# Editing a nanobody against a fish PDZ domain-containing protein

The target is a PDZ domain-containing protein from teleost fish.

Target sequence: MGTGDYICVTVHGGAPWGFSLREGEGDAYRRLQVYQVEGGGHASLAGICEGDEVVSLNGESCGELSLPKAYALIDASVDCLQLLVKR

Starting nanobody, numbered sequentially rather than by an antibody scheme: EVQLVESGGGLVQAGGSLRLSCAASGSISGIRKMGWYRQAPGKQRVVVASIDSDGDTAYSNSVKGRFTISRDNAKNTVYLQMNSLKPEDTAVYYCWLLDSDYDLYWGQGTQVTVSS

Here is the predicted structure of the unmutated complex.
Amino acid sequence: MGTGDYICVTVHGGAPWGFSLREGEGDAYRRLQVYQVEGGGHASLAGICEGDEVVSLNGESCGELSLPKAYALIDASVDCLQLLVKR
Amino acid sequence: EVQLVESGGGLVQAGGSLRLSCAASGSISGIRKMGWYRQAPGKQRVVVASIDSDGDTAYSNSVKGRFTISRDNAKNTVYLQMNSLKPEDTAVYYCWLLDSDYDLYWGQGTQVTVSS
Repeated sequence: MGTGDYICVTVHGGAPWGFSLREGEGDAYRRLQVYQVEGGGHASLAGICEGDEVVSLNGESCGELSLPKAYALIDASVDCLQLLVKR
Repeated sequence: EVQLVESGGGLVQAGGSLRLSCAASGSISGIRKMGWYRQAPGKQRVVVASIDSDGDTAYSNSVKGRFTISRDNAKNTVYLQMNSLKPEDTAVYYCWLLDSDYDLYWGQGTQVTVSS
């Protein structure tokens, strides 16, 4: 659909999740984006796409999280990782 | 700062049990989750279990049904009861803590060796 769609994605299977994050371009807030998605990995199979803006991780807002803190949330996830992304 | 001390590791025969303990101390700005990683020789560290501040637990599929994580809220201590141990459970087990500021800490680890 159009730009700005919010999509809830649940990635199953545990680490390795099969994607990486980067800080996106833009305003004063650190927006987090999916940077690389491993083909055939857990994130790819769940429908995560490169360029998705990550709005929340496991229900925690990511709007002002630094990249290391976002990875701390991801690294503390055991069997599934829930993302809210803006596409 | 935050210190985590693991104990309870050792050598055990397949089918046996061990109970790991982890005590957290220092300047803790609230606990969101605690849990356990393990790292086998030559492999990446992987999460095996977690417990959050509400007592909700999660387990990797490889340990589900065999391991039980629990916590003593009064002592900032978590436990990992490991039953029906298999040689593939051989690893260094690290306790970890995610605080309210989203900082992640882990200890020095305790060796678990399961002989066949």

Every structure and binding outcome here comes from computation, not experiment.

## 1. L98A

Benchmarked against the starting design, the L98A mutant ranks far lower for predicted binding. The binder's L98, in CDR3, rests against A72 on a target helix. With alanine there, the complex can no longer be modelled reliably. An alanine on the target offers only a methyl group, so the binder probably has to supply the nonpolar bulk that closes the gap.

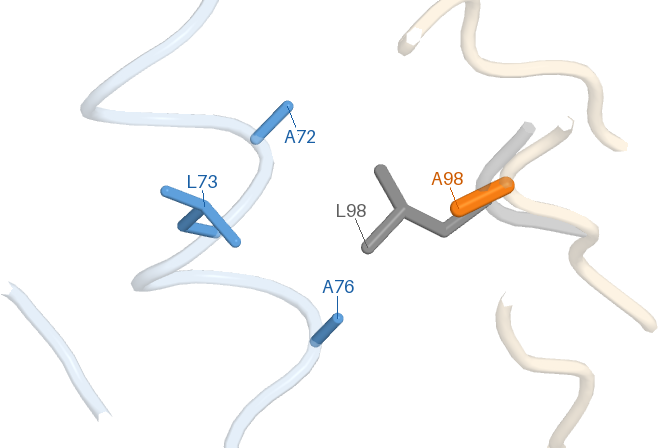
L98A is laid onto the earlier pose near target A72, L73 and A76, with the old side chain gray, the new one orange and target residues blue. Each close-up shows one of several predicted models, with close polar atoms joined by dashes; the text goes by what most predictions agree on, which may be fewer bonds.

## 2. K33H+L104R

Consider K33H+L104R. Relative to the starting design, predicted affinity is sharply lowered. The binder's K33, in CDR1, only grazes target A76, while L104 in CDR3 shares target A72 with L98. The mutant's placement is uncertain, so its contacts cannot be read. Arginine may be a poor fit because it brings charge to a nonpolar contact, but the histidine could also be responsible.

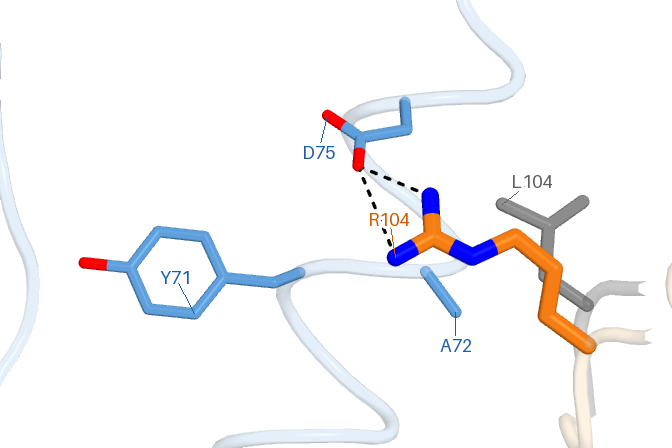
L104R is shown beside target Y71, A72 and D75.

## 3. L98I+D101Q+Y102L+D103Q

L98I+D101Q+Y102L+D103Q likely disfavors complex formation, and strongly. These edits rewrite much of CDR3. Besides L98 on target A72, the original loop uses the D101 backbone to hydrogen-bond with target K69, D103 to form a salt bridge with that lysine, and Y102 to cover a neighboring patch. The mutant loses negative charge and an aromatic ring together and has no dependable docking arrangement. No single edit can be blamed.

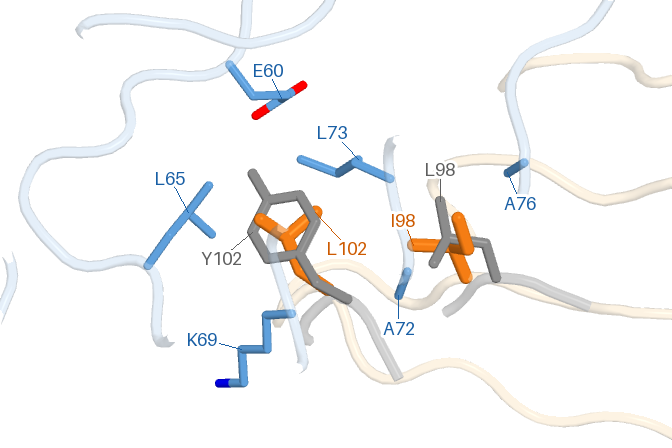
Y102L and L98I appear with target E60, L65, K69, A72, L73 and A76.

## 4. R32Y+L98W+Y102F+D103E

Compared with the best design so far, still the starting one, R32Y+L98W+Y102F+D103E ranks far lower for predicted binding. The binder's R32, in CDR1, forms a salt bridge with target E60, which tyrosine cannot do. In CDR3, tryptophan may crowd target A72, glutamate lengthens the acid facing K69, and phenylalanine drops the hydroxyl at 102. With no trustworthy model of the complex, mild edits cannot be told apart from damaging ones.

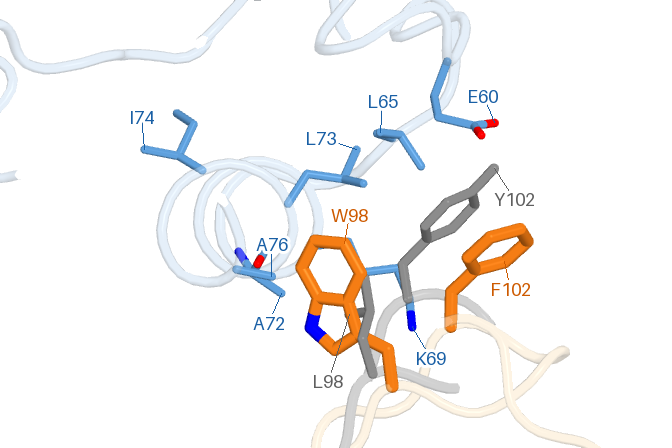
Y102F and L98W are laid onto the earlier pose, with target residues including E60, K69, A72 and L73.

## 5. W96M

Take W96M. Against the best design so far, predicted affinity falls steeply. The binder's W96, at the base of CDR3, lies against target A76, and the methionine mutant cannot be placed on the target with confidence. Methionine is hydrophobic too, so that property alone seems insufficient. A flat, rigid ring may cover the small alanine better than a flexible chain does.

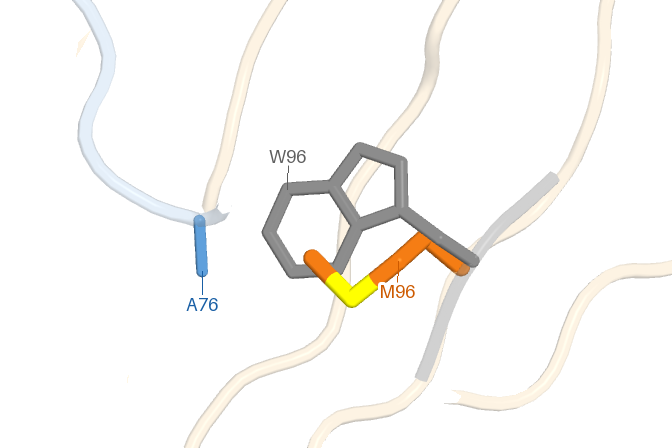
W96M is shown next to target A76.

## 6. Y102G

Y102G is predicted to strongly disfavor complex formation. The binder's Y102, in CDR3, hydrogen-bonds to target E60 and lies across E60, L65, K69 and L73. That patch suits a ring, since two leucines and the carbon stems of the charged residues present nonpolar surface. Glycine removes the whole side chain and can loosen the loop, and no convincing complex emerges. The result suggests that this side chain is an anchor.

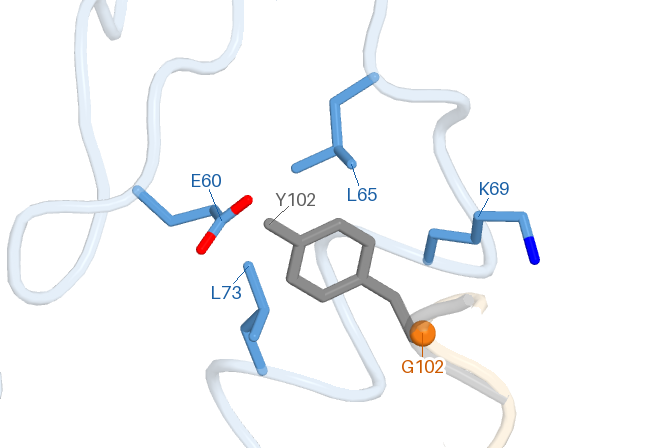
Y102G is shown among target E60, L65, K69 and L73.

## 7. S50T

Benchmarked against the best design so far, the S50T mutant ranks about equally for predicted binding. The binder's S50, in CDR2, only brushes V78 in a target loop. Threonine's extra methyl group makes a firmer contact, but the binder's A58 loses its own contact with that valine. One contact appears to be traded for another, and the edit is not kept.

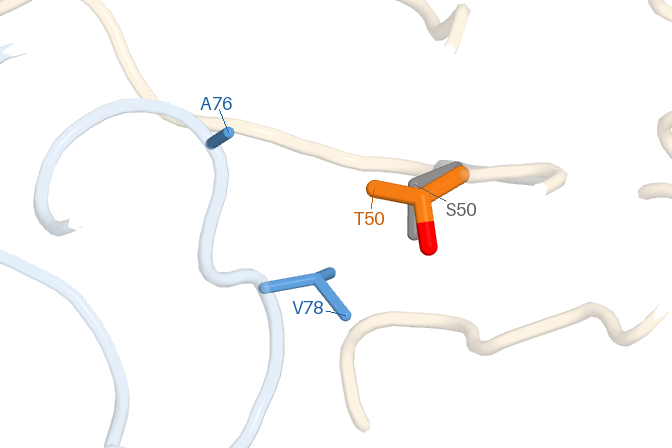
S50T appears beside target A76 and V78.

## 8. R32S+W96V

Consider R32S+W96V. Relative to the best design so far, predicted affinity is greatly lowered, and the binding arrangement becomes uncertain. Serine in CDR1 cannot replace arginine's salt bridge to target E60, and valine in CDR3 offers target A76 much less surface than tryptophan. The outcome agrees with W96M in suggesting a need for a ring at 96, although the two losses here cannot be separated.

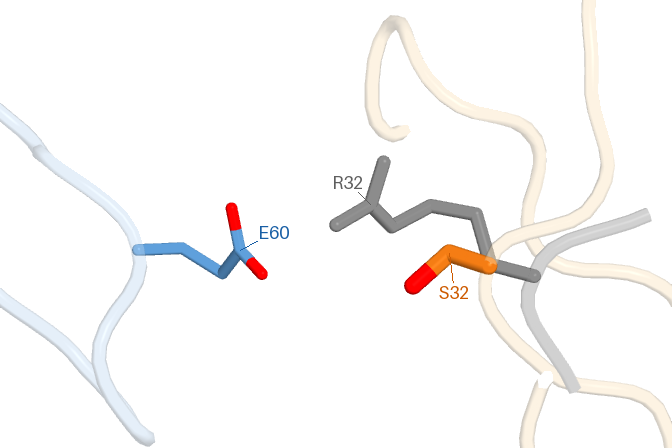
R32S is shown with target E60.

## 9. S50Q

S50Q likely disfavors complex formation. Like threonine, glutamine at this CDR2 position turns a glancing touch on target V78 into real packing, so the contacts alone do not explain the decline. A long polar side chain may be costly to bury beside a valine. An added contact need not make a better design.

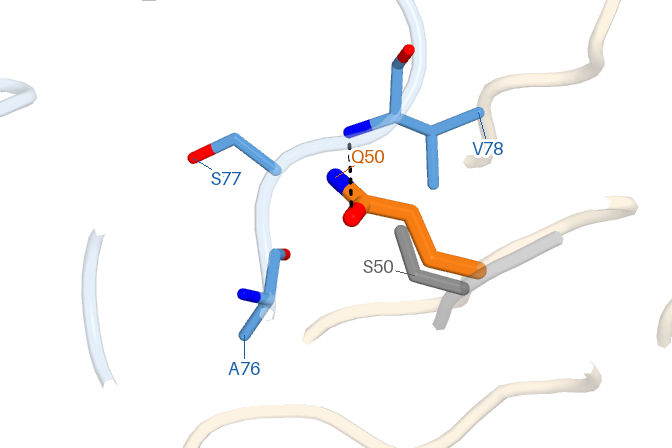
S50Q is shown near target A76, S77 and V78.

## 10. A58V+L104N

Set against the best design so far, A58V+L104N ranks far lower for predicted binding. The binder's A58, in CDR2, sits against target V78, where a branched valine might be too bulky. Asparagine at 104 in CDR3 puts a polar amide where leucine met target A72. The mutant yields no reliable complex. Both mutants that make 104 polar have fared badly, but each carries another edit.

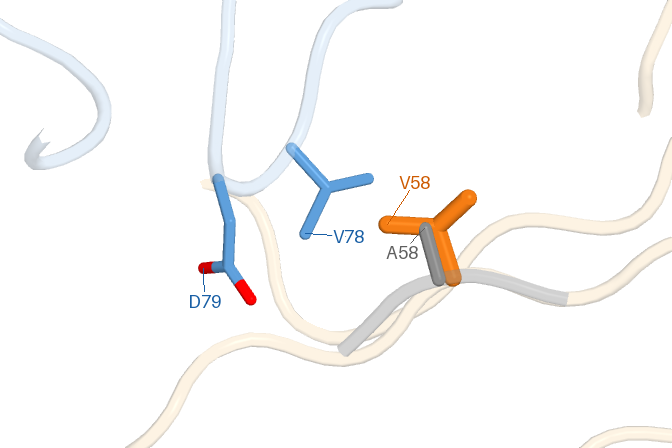
A58V appears with target V78 and D79.

## 11. D56S

Take D56S. Relative to the best design so far, predicted affinity is essentially neither raised nor lowered. Neither aspartate nor serine at this CDR2 position makes a lasting contact with the target, which probably explains why removing the charge matters so little. The edit is not carried forward.

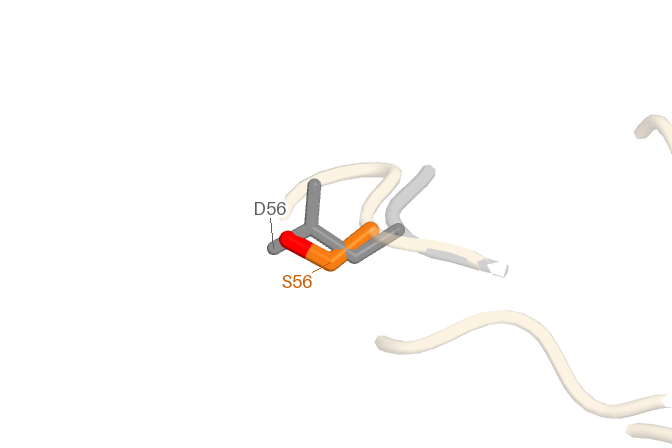
D56S is shown with no target residue close enough to be drawn.

## 12. W96F

W96F is predicted to favor complex formation. Phenylalanine keeps the CDR3 contact with target A76, and the binder's K33 gains a hydrogen bond to the backbone of that same alanine. Plausibly, the smaller ring preserves the flat face that methionine and valine lack while letting the lysine approach. Because the edit stands alone, it earns the credit. This mutant becomes the best design so far.

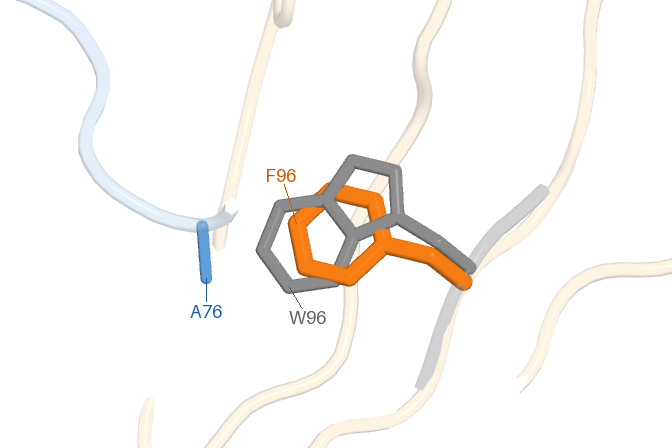
W96F is shown against target A76.

## 13. A58N+Y59H+Y102M+D103W

Benchmarked against the W96F design, A58N+Y59H+Y102M+D103W ranks far lower for predicted binding. In CDR2, asparagine brings polarity to target V78, and histidine replaces a tyrosine that only skims V78 and D79. In CDR3, methionine removes the ring at 102, and tryptophan removes the acid that pairs with target K69. Any of these could contribute, and the mutant's position on the target is too uncertain to say which.

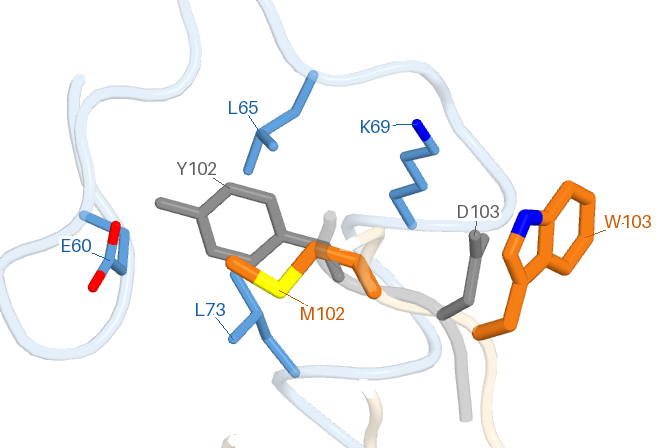
Y102M and D103W appear with target E60, L65, K69 and L73.

## 14. S50K+A58R+L98V+L104I

Consider S50K+A58R+L98V+L104I. Relative to the best design so far, predicted affinity drops a long way, and no credible complex is found. The CDR2 edits place long, positively charged side chains around the nonpolar target V78. The CDR3 edits stay hydrophobic but branch closer to the backbone than leucine, which may spoil the fit around target A72. Either pair could account for the result.

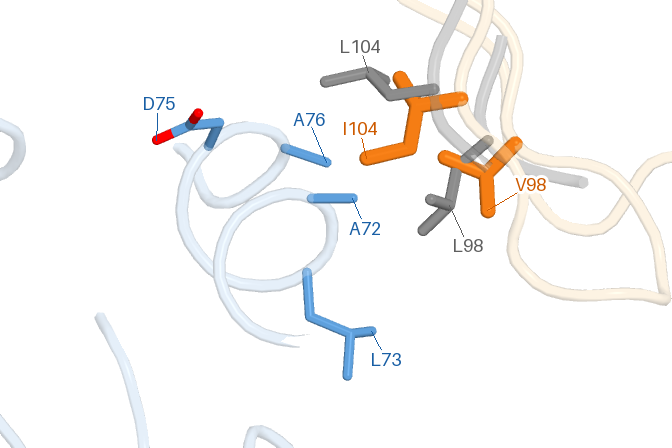
L104I and L98V are laid onto the earlier pose beside target A72, L73, D75 and A76.

## 15. M34V+S53R+Y59D+Y102F

M34V+S53R+Y59D+Y102F likely favors complex formation. F102 in CDR3 gives up the hydrogen bond to target E60 but still covers E60, L65, K69 and L73, suggesting that the ring matters more than the hydroxyl. Binder positions 34 in CDR1 and 53 in CDR2 make no sustained target contact before or after, and 59 still only skims target V78 and D79.

In the binder's framework, V47 gains contacts with target A76 and S77, while K64 loses its salt bridge to target D79. The improvement cannot be assigned to one edit. All four join W96F in the best design so far.

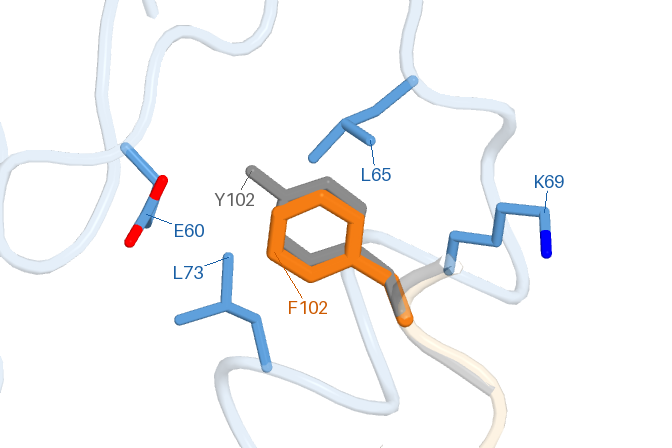
Y102F is shown among target E60, L65, K69 and L73.

## 16. A58L+F96L+L98G+D103W

Compared with the best design so far, A58L+F96L+L98G+D103W ranks far lower for predicted binding. The edits add CDR2 bulk beside target V78 and strip CDR3 of the ring over A76, the leucine on A72 and the acid facing K69. The complex cannot be modelled dependably. Earlier single edits at 96 and 98 make this unsurprising, so it says little about A58L or D103W.

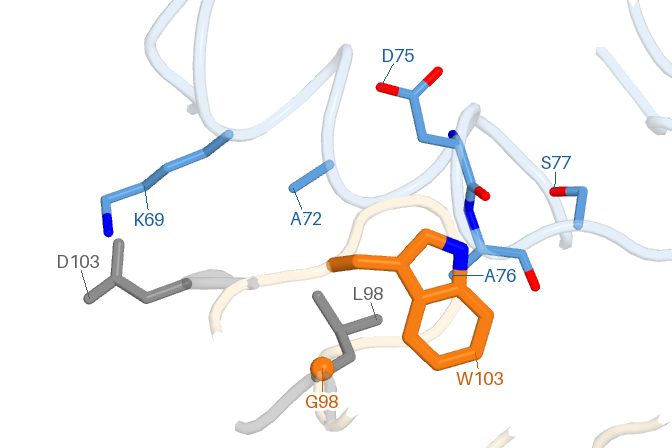
L98G and D103W are laid onto the earlier pose with target K69, A72, D75, A76 and S77.

## 17. R32L+F96W+F102Y+D103N

Take R32L+F96W+F102Y+D103N. Against the best design so far, predicted affinity is greatly lowered. The restored W96 still meets target A76, and Y102 regains its hydrogen bond to target E60. However, L32 in CDR1 loses the salt bridge to E60, and N103 in CDR3 only grazes target K69. In the framework, Q44 loses contact with target P16, and V47 with A76 and S77. Losing both salt bridges is a plausible cause, though undoing the beneficial W96F may also contribute.

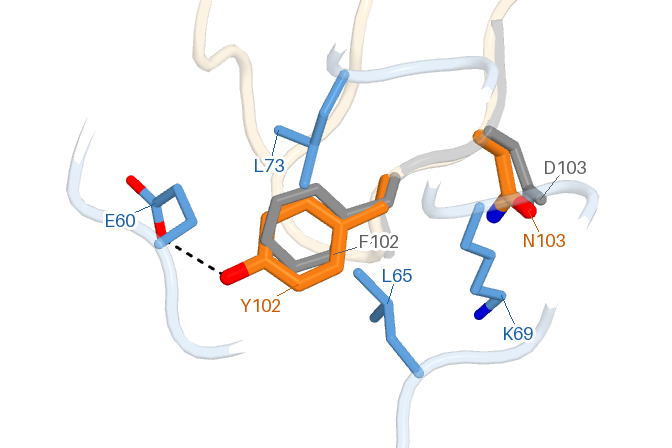
F102Y and D103N appear with target E60, L65, K69 and L73.

## 18. I31A+S50A

I31A+S50A is predicted to favor complex formation. Binder position 31, in CDR1, has no persistent target contact with either side chain, and A50 in CDR2 touches target V78 as lightly as serine did. Elsewhere, the binder's framework S60 gains a hydrogen bond to target D79. A small nonpolar residue at 50 may let this region settle, but neither edit is tested alone. Both are carried into the best design so far.

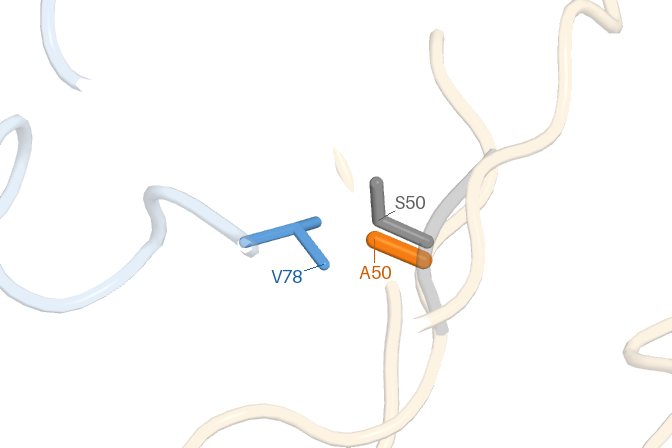
S50A is shown beside target V78.

## 19. F102W

Benchmarked against the best design so far, the F102W mutant ranks about equally for predicted binding. Tryptophan in CDR3 covers the same target residues, E60, L65, K69 and L73, while the binder's R32 loses its salt bridge to E60. The patch evidently accepts a larger ring, whose extra surface may offset that loss. Phenylalanine stays.

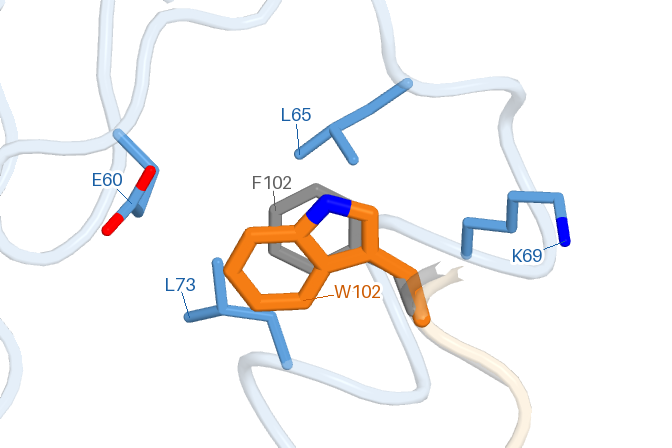
F102W is shown among target E60, L65, K69 and L73.

## The best design and what the target wants

The best design overall is mutant 18, which carries I31A+M34V+S50A+S53R+Y59D+W96F+Y102F. Its predicted binding is far better than that of the starting nanobody, and its interface is modelled with confidence.

Final sequence: EVQLVESGGGLVQAGGSLRLSCAASGSISGARKVGWYRQAPGKQRVVVAAIDRDGDTADSNSVKGRFTISRDNAKNTVYLQMNSLKPEDTAVYYCFLLDSDFDLYWGQGTQVTVSS

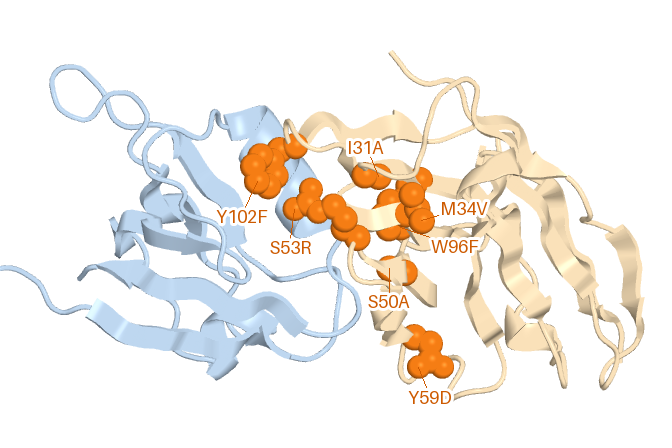
The whole final complex has the target in pale blue and the binder in pale orange, with side chains that differ from the start as orange spheres.

The predictions favor a CDR3 that lays nonpolar side chains along the target's helical face. Binder position 96 does best with phenylalanine over target A76, with K33 hydrogen-bonding to that alanine's backbone. Position 102 suits an aromatic ring across target E60, L65, K69 and L73, with no apparent need for a hydroxyl. Leucines at 98 and 104 cover target A72, and the evidence is firmer for 98, which was edited alone.

Around this core, the favored design pairs binder R32 with target E60 and binder D103 with target K69, which also bonds to the D101 backbone. Neither charged side chain was tested alone, and the R32 bridge can be lost without a clear penalty when 102 is tryptophan. Small residues at binder positions 50 and 58 appear to suit target V78. The framework extends the interface: Y37 bonds to the backbone of target D75, V47 lies against A76, S77 and V78, S60 and N61 bond to D79, and Q44 and V46 meet P16 and A15, respectively.

The predictions argue against removing the ring at 96 or 102, shrinking L98, or putting a long polar side chain at 50. More tentatively, they disfavor polar residues at 104, added bulk at 58, and giving up the charges at 32 and 103 together.